# Minibinder design against a terminase gpP-related DNA-binding protein

This site poses a problem of mixed chemistry: aromatic rings and methionine lie among lysines, glutamates and glutamines, so a binder has to cover nonpolar surface without stranding the polar groups beside it. The target is a terminase gpP N-terminus-related DNA-binding protein from Bacillaceae. All structures and binding effects described here are computed, and however reasonable they look, none has been measured.

Target sequence: MTHSRQHEIETLLTAMKTTKDKRMYERYQAIYFYLQGYSKKEITTMIGRSEKTIYNYVNAYEEKGLDGLTMGQSPGAPRKLTPEQEQDL

Starting binder sequence: SFLAEIKGMSDEELFARAEEYIEQVKEESSSGSAFRQGGRYHLSVEQYDRILSVLFERYEAASGDPAEREKIFERLAALNKMMREAFFQ

Backbone model:
Amino acid sequence: MTHSRQHEIETLLTAMKTTKDKRMYERYQAIYFYLQGYSKKEITTMIGRSEKTIYNYVNAYEEKGLDGLTMGQSPGAPRKLTPEQEQDL
Amino acid sequence: SFLAEIKGMSDEELFARAEEYIEQVKEESSSGSAFRQGGRYHLSVEQYDRILSVLFERYEAASGDPAEREKIFERLAALNKMMREAFFQ
């Protein structure tokens, strides 16, 4: 189904281009490579995060789309987010 | 077309074109994009994505040649690191 995901790729490129948050850039970038067809192990090497972290990003994305990348806390996140968008950045 | 053009390029040429985009990103962040006058290698992010997509196809096509596959992958990982550093310098 890689062809049907081209719109998602374009969305990820836009998110990467516009974010000012380096952590969010890395999450979007991980999904960008996932949609290109790279394995989670390959993405781990390319991004430099743990396999568990990449697995969590991919699962969150597949479940909730981009909202999955901004909703849940990742290890080391400074604050939890709420629907009311309490953000550092 | 741009896609037809880059599909005719060698892996070395594809990586060189991708690196041109990264240099463009570096220059835009440090001095404003038009300062150099006639951005000689002005690429869009969509063209960059197309180059990466072709490189992924080359990576997949090398599946029967582990040394070549690893070479392409290592270069992609290095390119990705360069892009992150250029964007968040």

The 89-residue binder meets the target through its fourth and fifth helices. Every mutation is in the binder, and each variant is built on and compared with the current lead, initially the starting design.

Variant 1. Phe56His, in helix 4, raises computed binding. Like phenylalanine, histidine lies against the target's Gln36, Gly37 and Tyr38, but it also hydrogen bonds to the Gln36 backbone. A flat ring with polar nitrogens seems to suit this partly polar patch, and the variant becomes the current lead.

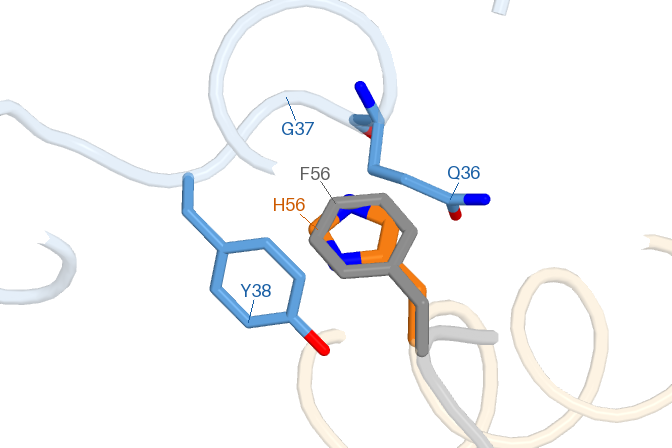
Phe56His beside target Gln36, Gly37 and Tyr38, with the old side chain in gray, the new one in orange and target residues in blue. These views use one predicted model apiece and draw its polar contacts as dashes; a bond that most other predictions lack is treated as absent in the text.

Variant 2. His42Asp, in a binder loop, underperforms in silico. The histidine has no consistent target contact, and the aspartate only grazes target Lys17. Binder Tyr59 and Leu76 both lose their packing against target Tyr38, which suggests an indirect effect. His42 stays.

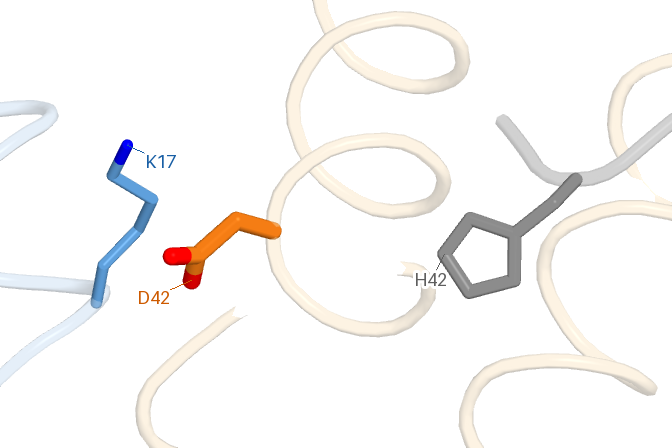
His42Asp near target Lys17, with the old binder laid onto the new pose.

Variant 3. With Arg84Glu + Phe88Ala, both in helix 5, computed binding goes down sharply. In the lead, Arg84 rests on target Tyr25 and hydrogen bonds to Gln29, while Phe88 covers the target's Lys20, Asp21, Lys22 and Tyr25. The variant has no reliable modelled pose. Charge reversal and loss of the ring could each be responsible, and neither mutation is kept.

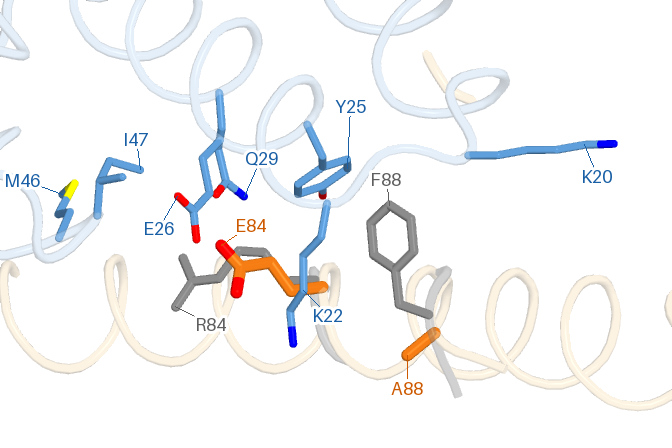
Arg84Glu + Phe88Ala laid onto the earlier design's pose, near target Lys20, Lys22, Tyr25, Glu26 and Gln29.

Variant 4. Asn80Asp, in helix 5, is predicted to destabilize the complex. Aspartate keeps the hydrogen bond to target Gln29 and the contact with Phe33, but no longer packs against Gln29, and binder His56 loses its backbone hydrogen bond. A negative charge may be costly to bury next to an aromatic ring, so the lead retains asparagine.

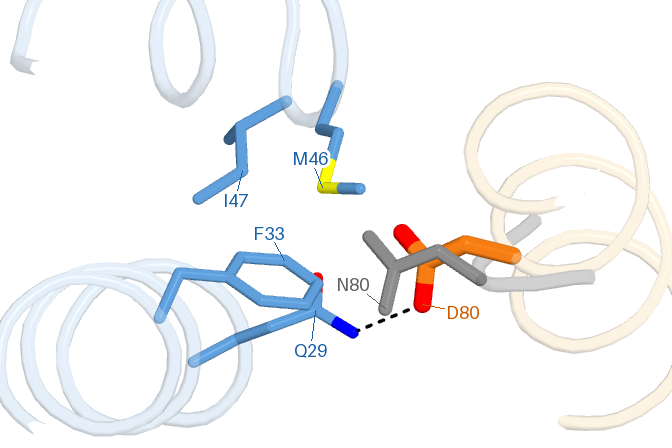
Asn80Asp among target Gln29, Phe33, Met46 and Ile47.

Variant 5. Phe88Ser underperforms by a wide margin in silico and is discarded. Serine is probably too small and polar to replace a ring spanning target Tyr25 and the Lys20 to Lys22 stretch, and the binder can no longer be placed with confidence. Losing this phenylalanine alone is therefore enough to cause a large predicted drop.

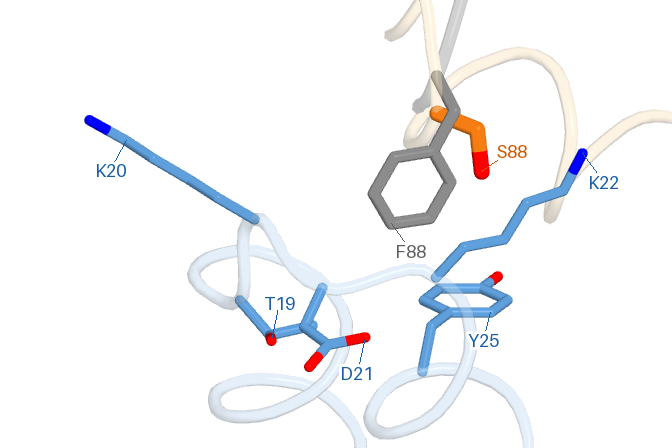
Phe88Ser laid onto the earlier design's pose, beside target Lys20, Asp21, Lys22 and Tyr25.

Variant 6. Tyr59Trp, in helix 4, is predicted to stabilize the complex. Tyrosine touches target Tyr38 and Glu42 and hydrogen bonds to the latter, whereas tryptophan contacts only Tyr38. The pose shifts: binder His56 gains a hydrogen bond to Tyr38, Phe73 packs against that same ring, and Arg84 forms a salt bridge with target Glu26. His56 gives up its backbone hydrogen bond, and binder Asp49 leaves target Leu13 and Tyr32. The broader indole may help gather the interface around Tyr38, and Trp59 joins the lead.

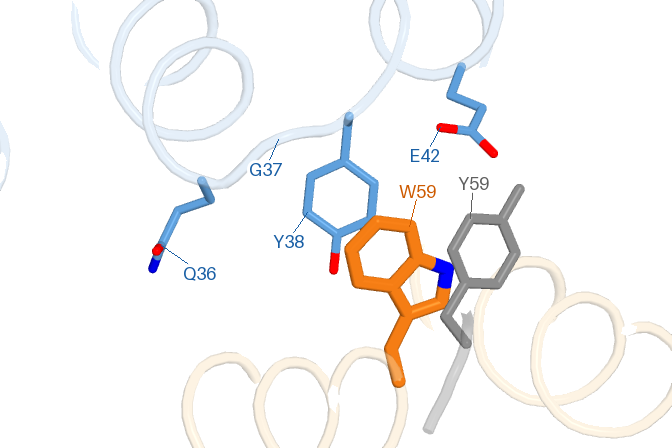
Tyr59Trp beside target Gln36, Gly37, Tyr38 and Glu42.

Variant 7. His56Arg sends computed binding steeply down. In the current lead, histidine hydrogen bonds to target Gln36 and Tyr38. Arginine still lies against both but bonds only to the Gln36 backbone, and the pose moves, breaking the salt bridge from binder Arg84 to target Glu26. A long, charged side chain appears to fit poorly here, so His56 remains.

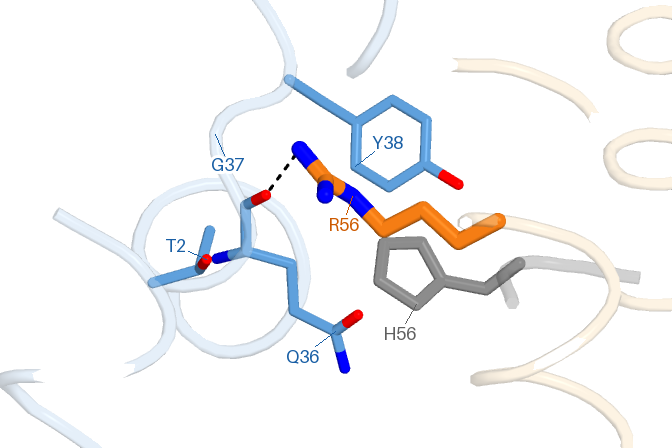
His56Arg near target Thr2, Gln36, Gly37 and Tyr38.

Variant 8. Asn80His + Phe87Tyr, both in helix 5, outperforms the lead in silico. His80 preserves the hydrogen bond to target Gln29 and the packing on Phe33, but drops a bond to the Met46 backbone. Tyr87 stays on target Tyr25 and trades phenylalanine's contacts with Lys22 for a hydrogen bond to the Lys17 backbone, presumably through its hydroxyl. In the shifted pose, binder Arg84 exchanges its links to target Glu26 and Ile47 for hydrogen bonds to Gln29 and the Met46 backbone, and His56 regains the Gln36 backbone. Both mutations are carried forward, though their contributions cannot be separated.

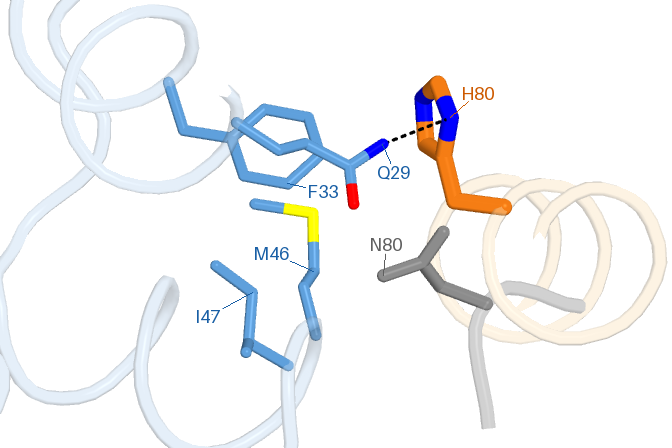
Asn80His among target Gln29, Phe33, Met46 and Ile47.

Variant 9. Phe73Met, in helix 5, lowers computed binding. Phenylalanine spans the target's Tyr38, Glu42, Thr45 and Met46, and methionine reaches all but Thr45. Binder His56 and Tyr87 also lose their hydrogen bonds to the target backbone. Incomplete coverage of the patch may explain the drop, and Phe73 is retained.

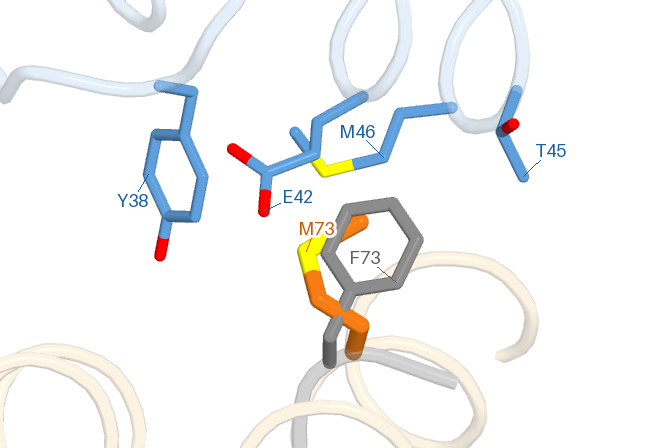
Phe73Met against target Tyr38, Glu42, Thr45 and Met46.

Variant 10. Val45Thr, in binder helix 4, leaves computed binding essentially unchanged. Both of these similarly shaped side chains merely brush target Lys17, so the added hydroxyl seems to have little to act on. The lead keeps valine.

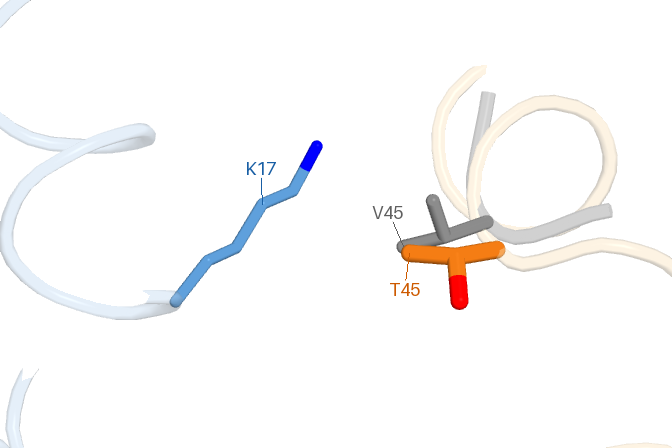
Val45Thr near target Lys17.

Variant 11. Trp59Phe is predicted to destabilize the complex and is not adopted. The smaller ring still meets target Tyr38 and adds Glu42, but binder His56 loses its hydrogen bond to Tyr38 and Phe73 its packing there. Binder Asp49 also swaps a salt bridge with target Lys17 for contacts with Tyr32. This supports the idea that tryptophan helps position its neighbors.

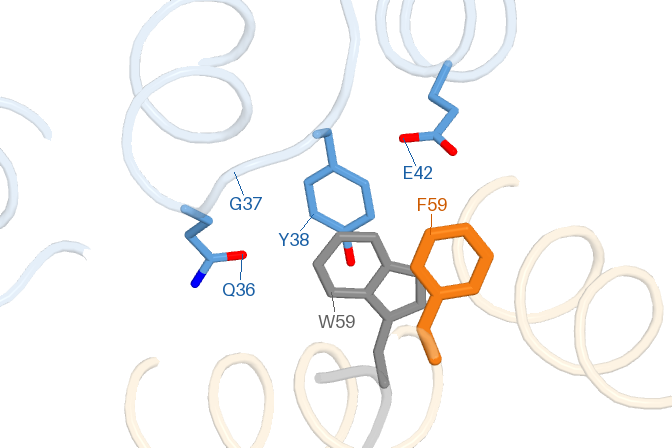
Trp59Phe beside target Gln36, Gly37, Tyr38 and Glu42.

Variant 12. For Phe88His, computed binding falls a long way, and the mutation is dropped. No dependable pose emerges, even though histidine is also a flat ring. Target Tyr25 and the nearby lysines, whose side chains are largely hydrocarbon, apparently need a larger, less polar partner.

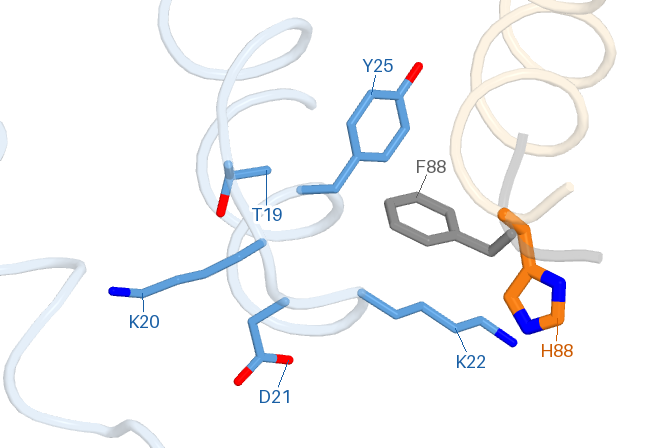
Phe88His laid onto the earlier design's pose, beside target Lys20, Asp21, Lys22 and Tyr25.

Variant 13. Ser30Arg + Phe73Leu performs about as well as the lead in silico. Position 30, in binder helix 2, has no stable target contact with either side chain. Leu73 covers the same target residues as phenylalanine, including Thr45. The His56 and Tyr87 bonds to the target backbone disappear, as with Phe73Met, so their loss need not bring a drop. Neither mutation is carried forward.

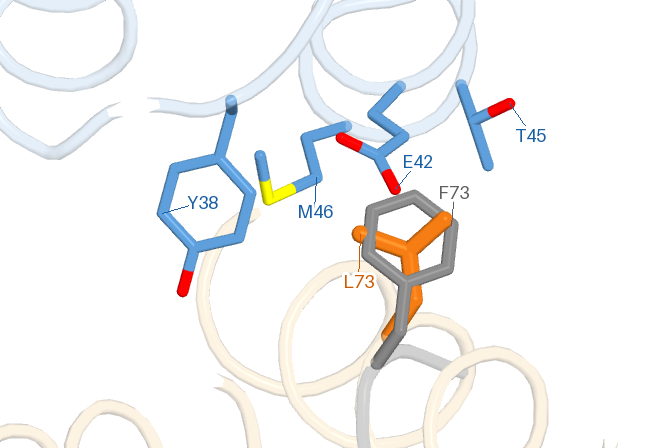
Phe73Leu against target Tyr38, Glu42, Thr45 and Met46.

Variant 14. Phe73Arg makes no appreciable difference to computed binding. Arginine lies along target Tyr38, Glu42 and Met46 and replaces the packing on Thr45 with a hydrogen bond. Binder Glu70 comes close to target Glu42, a repulsion that might offset any gain. The position evidently does not require a ring, but the lead keeps Phe73.

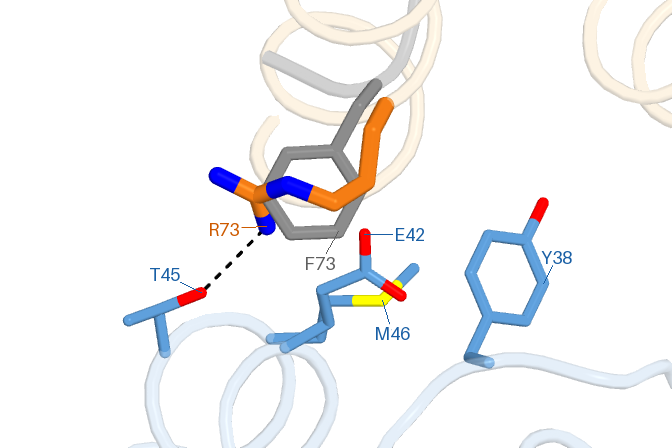
Phe73Arg against target Tyr38, Glu42, Thr45 and Met46.

Variant 15. Trp59Asn is predicted to destabilize the complex severely. Asparagine scarcely reaches target Tyr38, and a new salt bridge from binder Arg69 to target Glu42 does not make up the difference. Broad aromatic contact is probably what this position supplies, and Trp59 stays.

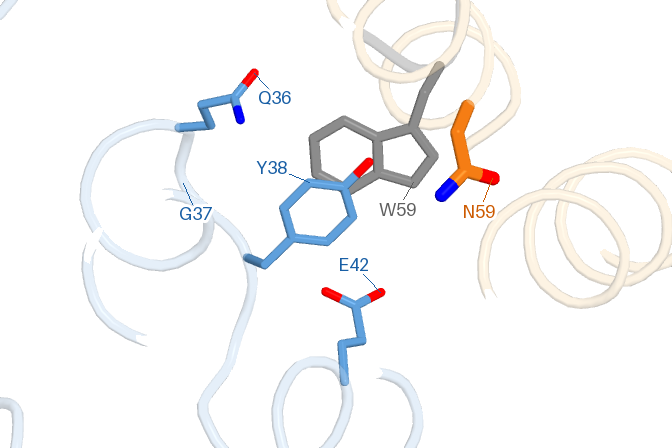
Trp59Asn beside target Gln36, Gly37, Tyr38 and Glu42.

Variant 16. With Glu60Arg + Phe73Leu, computed binding goes down. Glu60, in helix 4, only skims target Met1 and Gln36, while arginine hydrogen bonds to both the side chain and backbone of Gln36. Binder His56 loses that backbone and picks up target Tyr32 and Phe33. Leu73 keeps phenylalanine's contacts and is tolerated alongside Ser30Arg, so competition between Arg60 and His56 is a plausible but unproven cause. Both mutations are set aside.

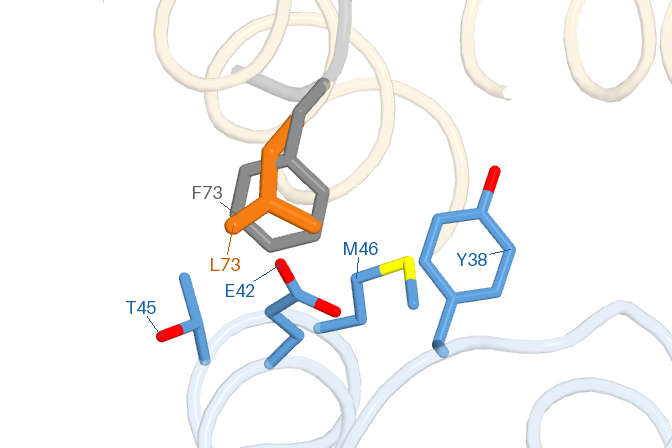
Phe73Leu against target Tyr38, Glu42, Thr45 and Met46.

Variant 17. His56Lys underperforms in silico and is not kept. Lysine retains the packing on target Gln36 and Tyr38 and the bond to the Gln36 backbone but, like arginine, misses the hydrogen bond to Tyr38. Binder His80 also loses its bond to target Gln29. A compact polar ring again seems the better fit.

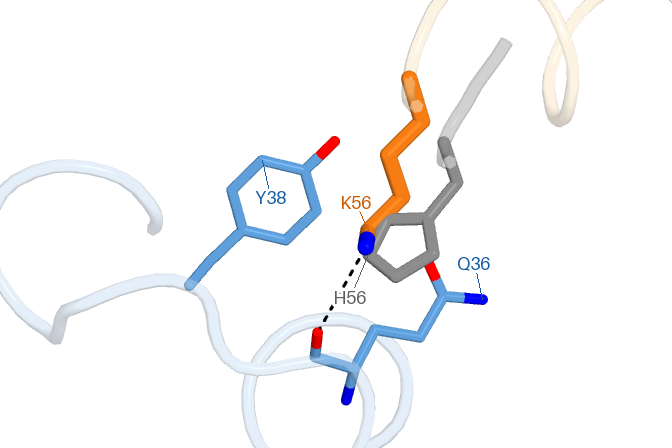
His56Lys beside target Gln36 and Tyr38.

The best design overall is variant 8, which carries Phe56His + Tyr59Trp + Asn80His + Phe87Tyr. It far outperforms the starting design in silico, and its interface is predicted with confidence.

Final binder sequence: SFLAEIKGMSDEELFARAEEYIEQVKEESSSGSAFRQGGRYHLSVEQYDRILSVLHERWEAASGDPAEREKIFERLAALHKMMREAYFQ

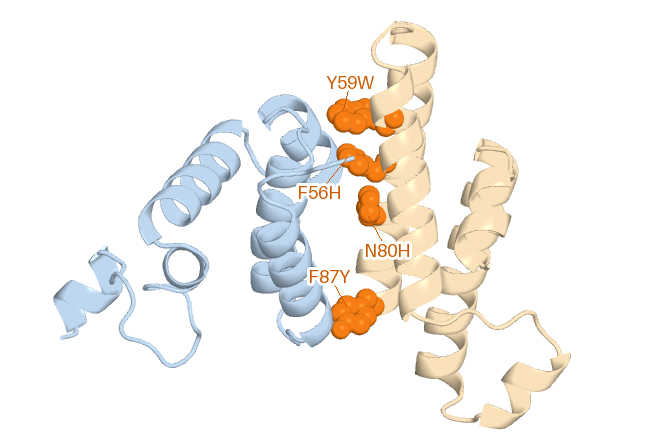
The final complex, with the target in pale blue, the binder in pale orange and side chains that differ from the start as orange spheres.

The predictions favor a binder with aromatic anchors at both of the target's interface tyrosines, Tyr25 and Tyr38. At Tyr25 and the adjoining Lys20 to Lys22 stretch, binder position 88 calls for phenylalanine over smaller or more polar residues. At Tyr38, position 59 does best with tryptophan, supported by a histidine at 56 that hydrogen bonds to Tyr38 and the Gln36 backbone.

Around target Gln29, the favored design uses hydrogen bonds from binder His80 and Arg84, with Tyr87 reaching the target's Lys17 backbone nearby, although His80 and Tyr87 are supported only as a pair. Binder position 73 is more permissive, and the side chains it tolerates all reach target Thr45 as well as Tyr38, Glu42 and Met46. The predictions argue against long cationic side chains at binder position 56, smaller residues at 59, methionine at 73, and aspartate at 42 or 80.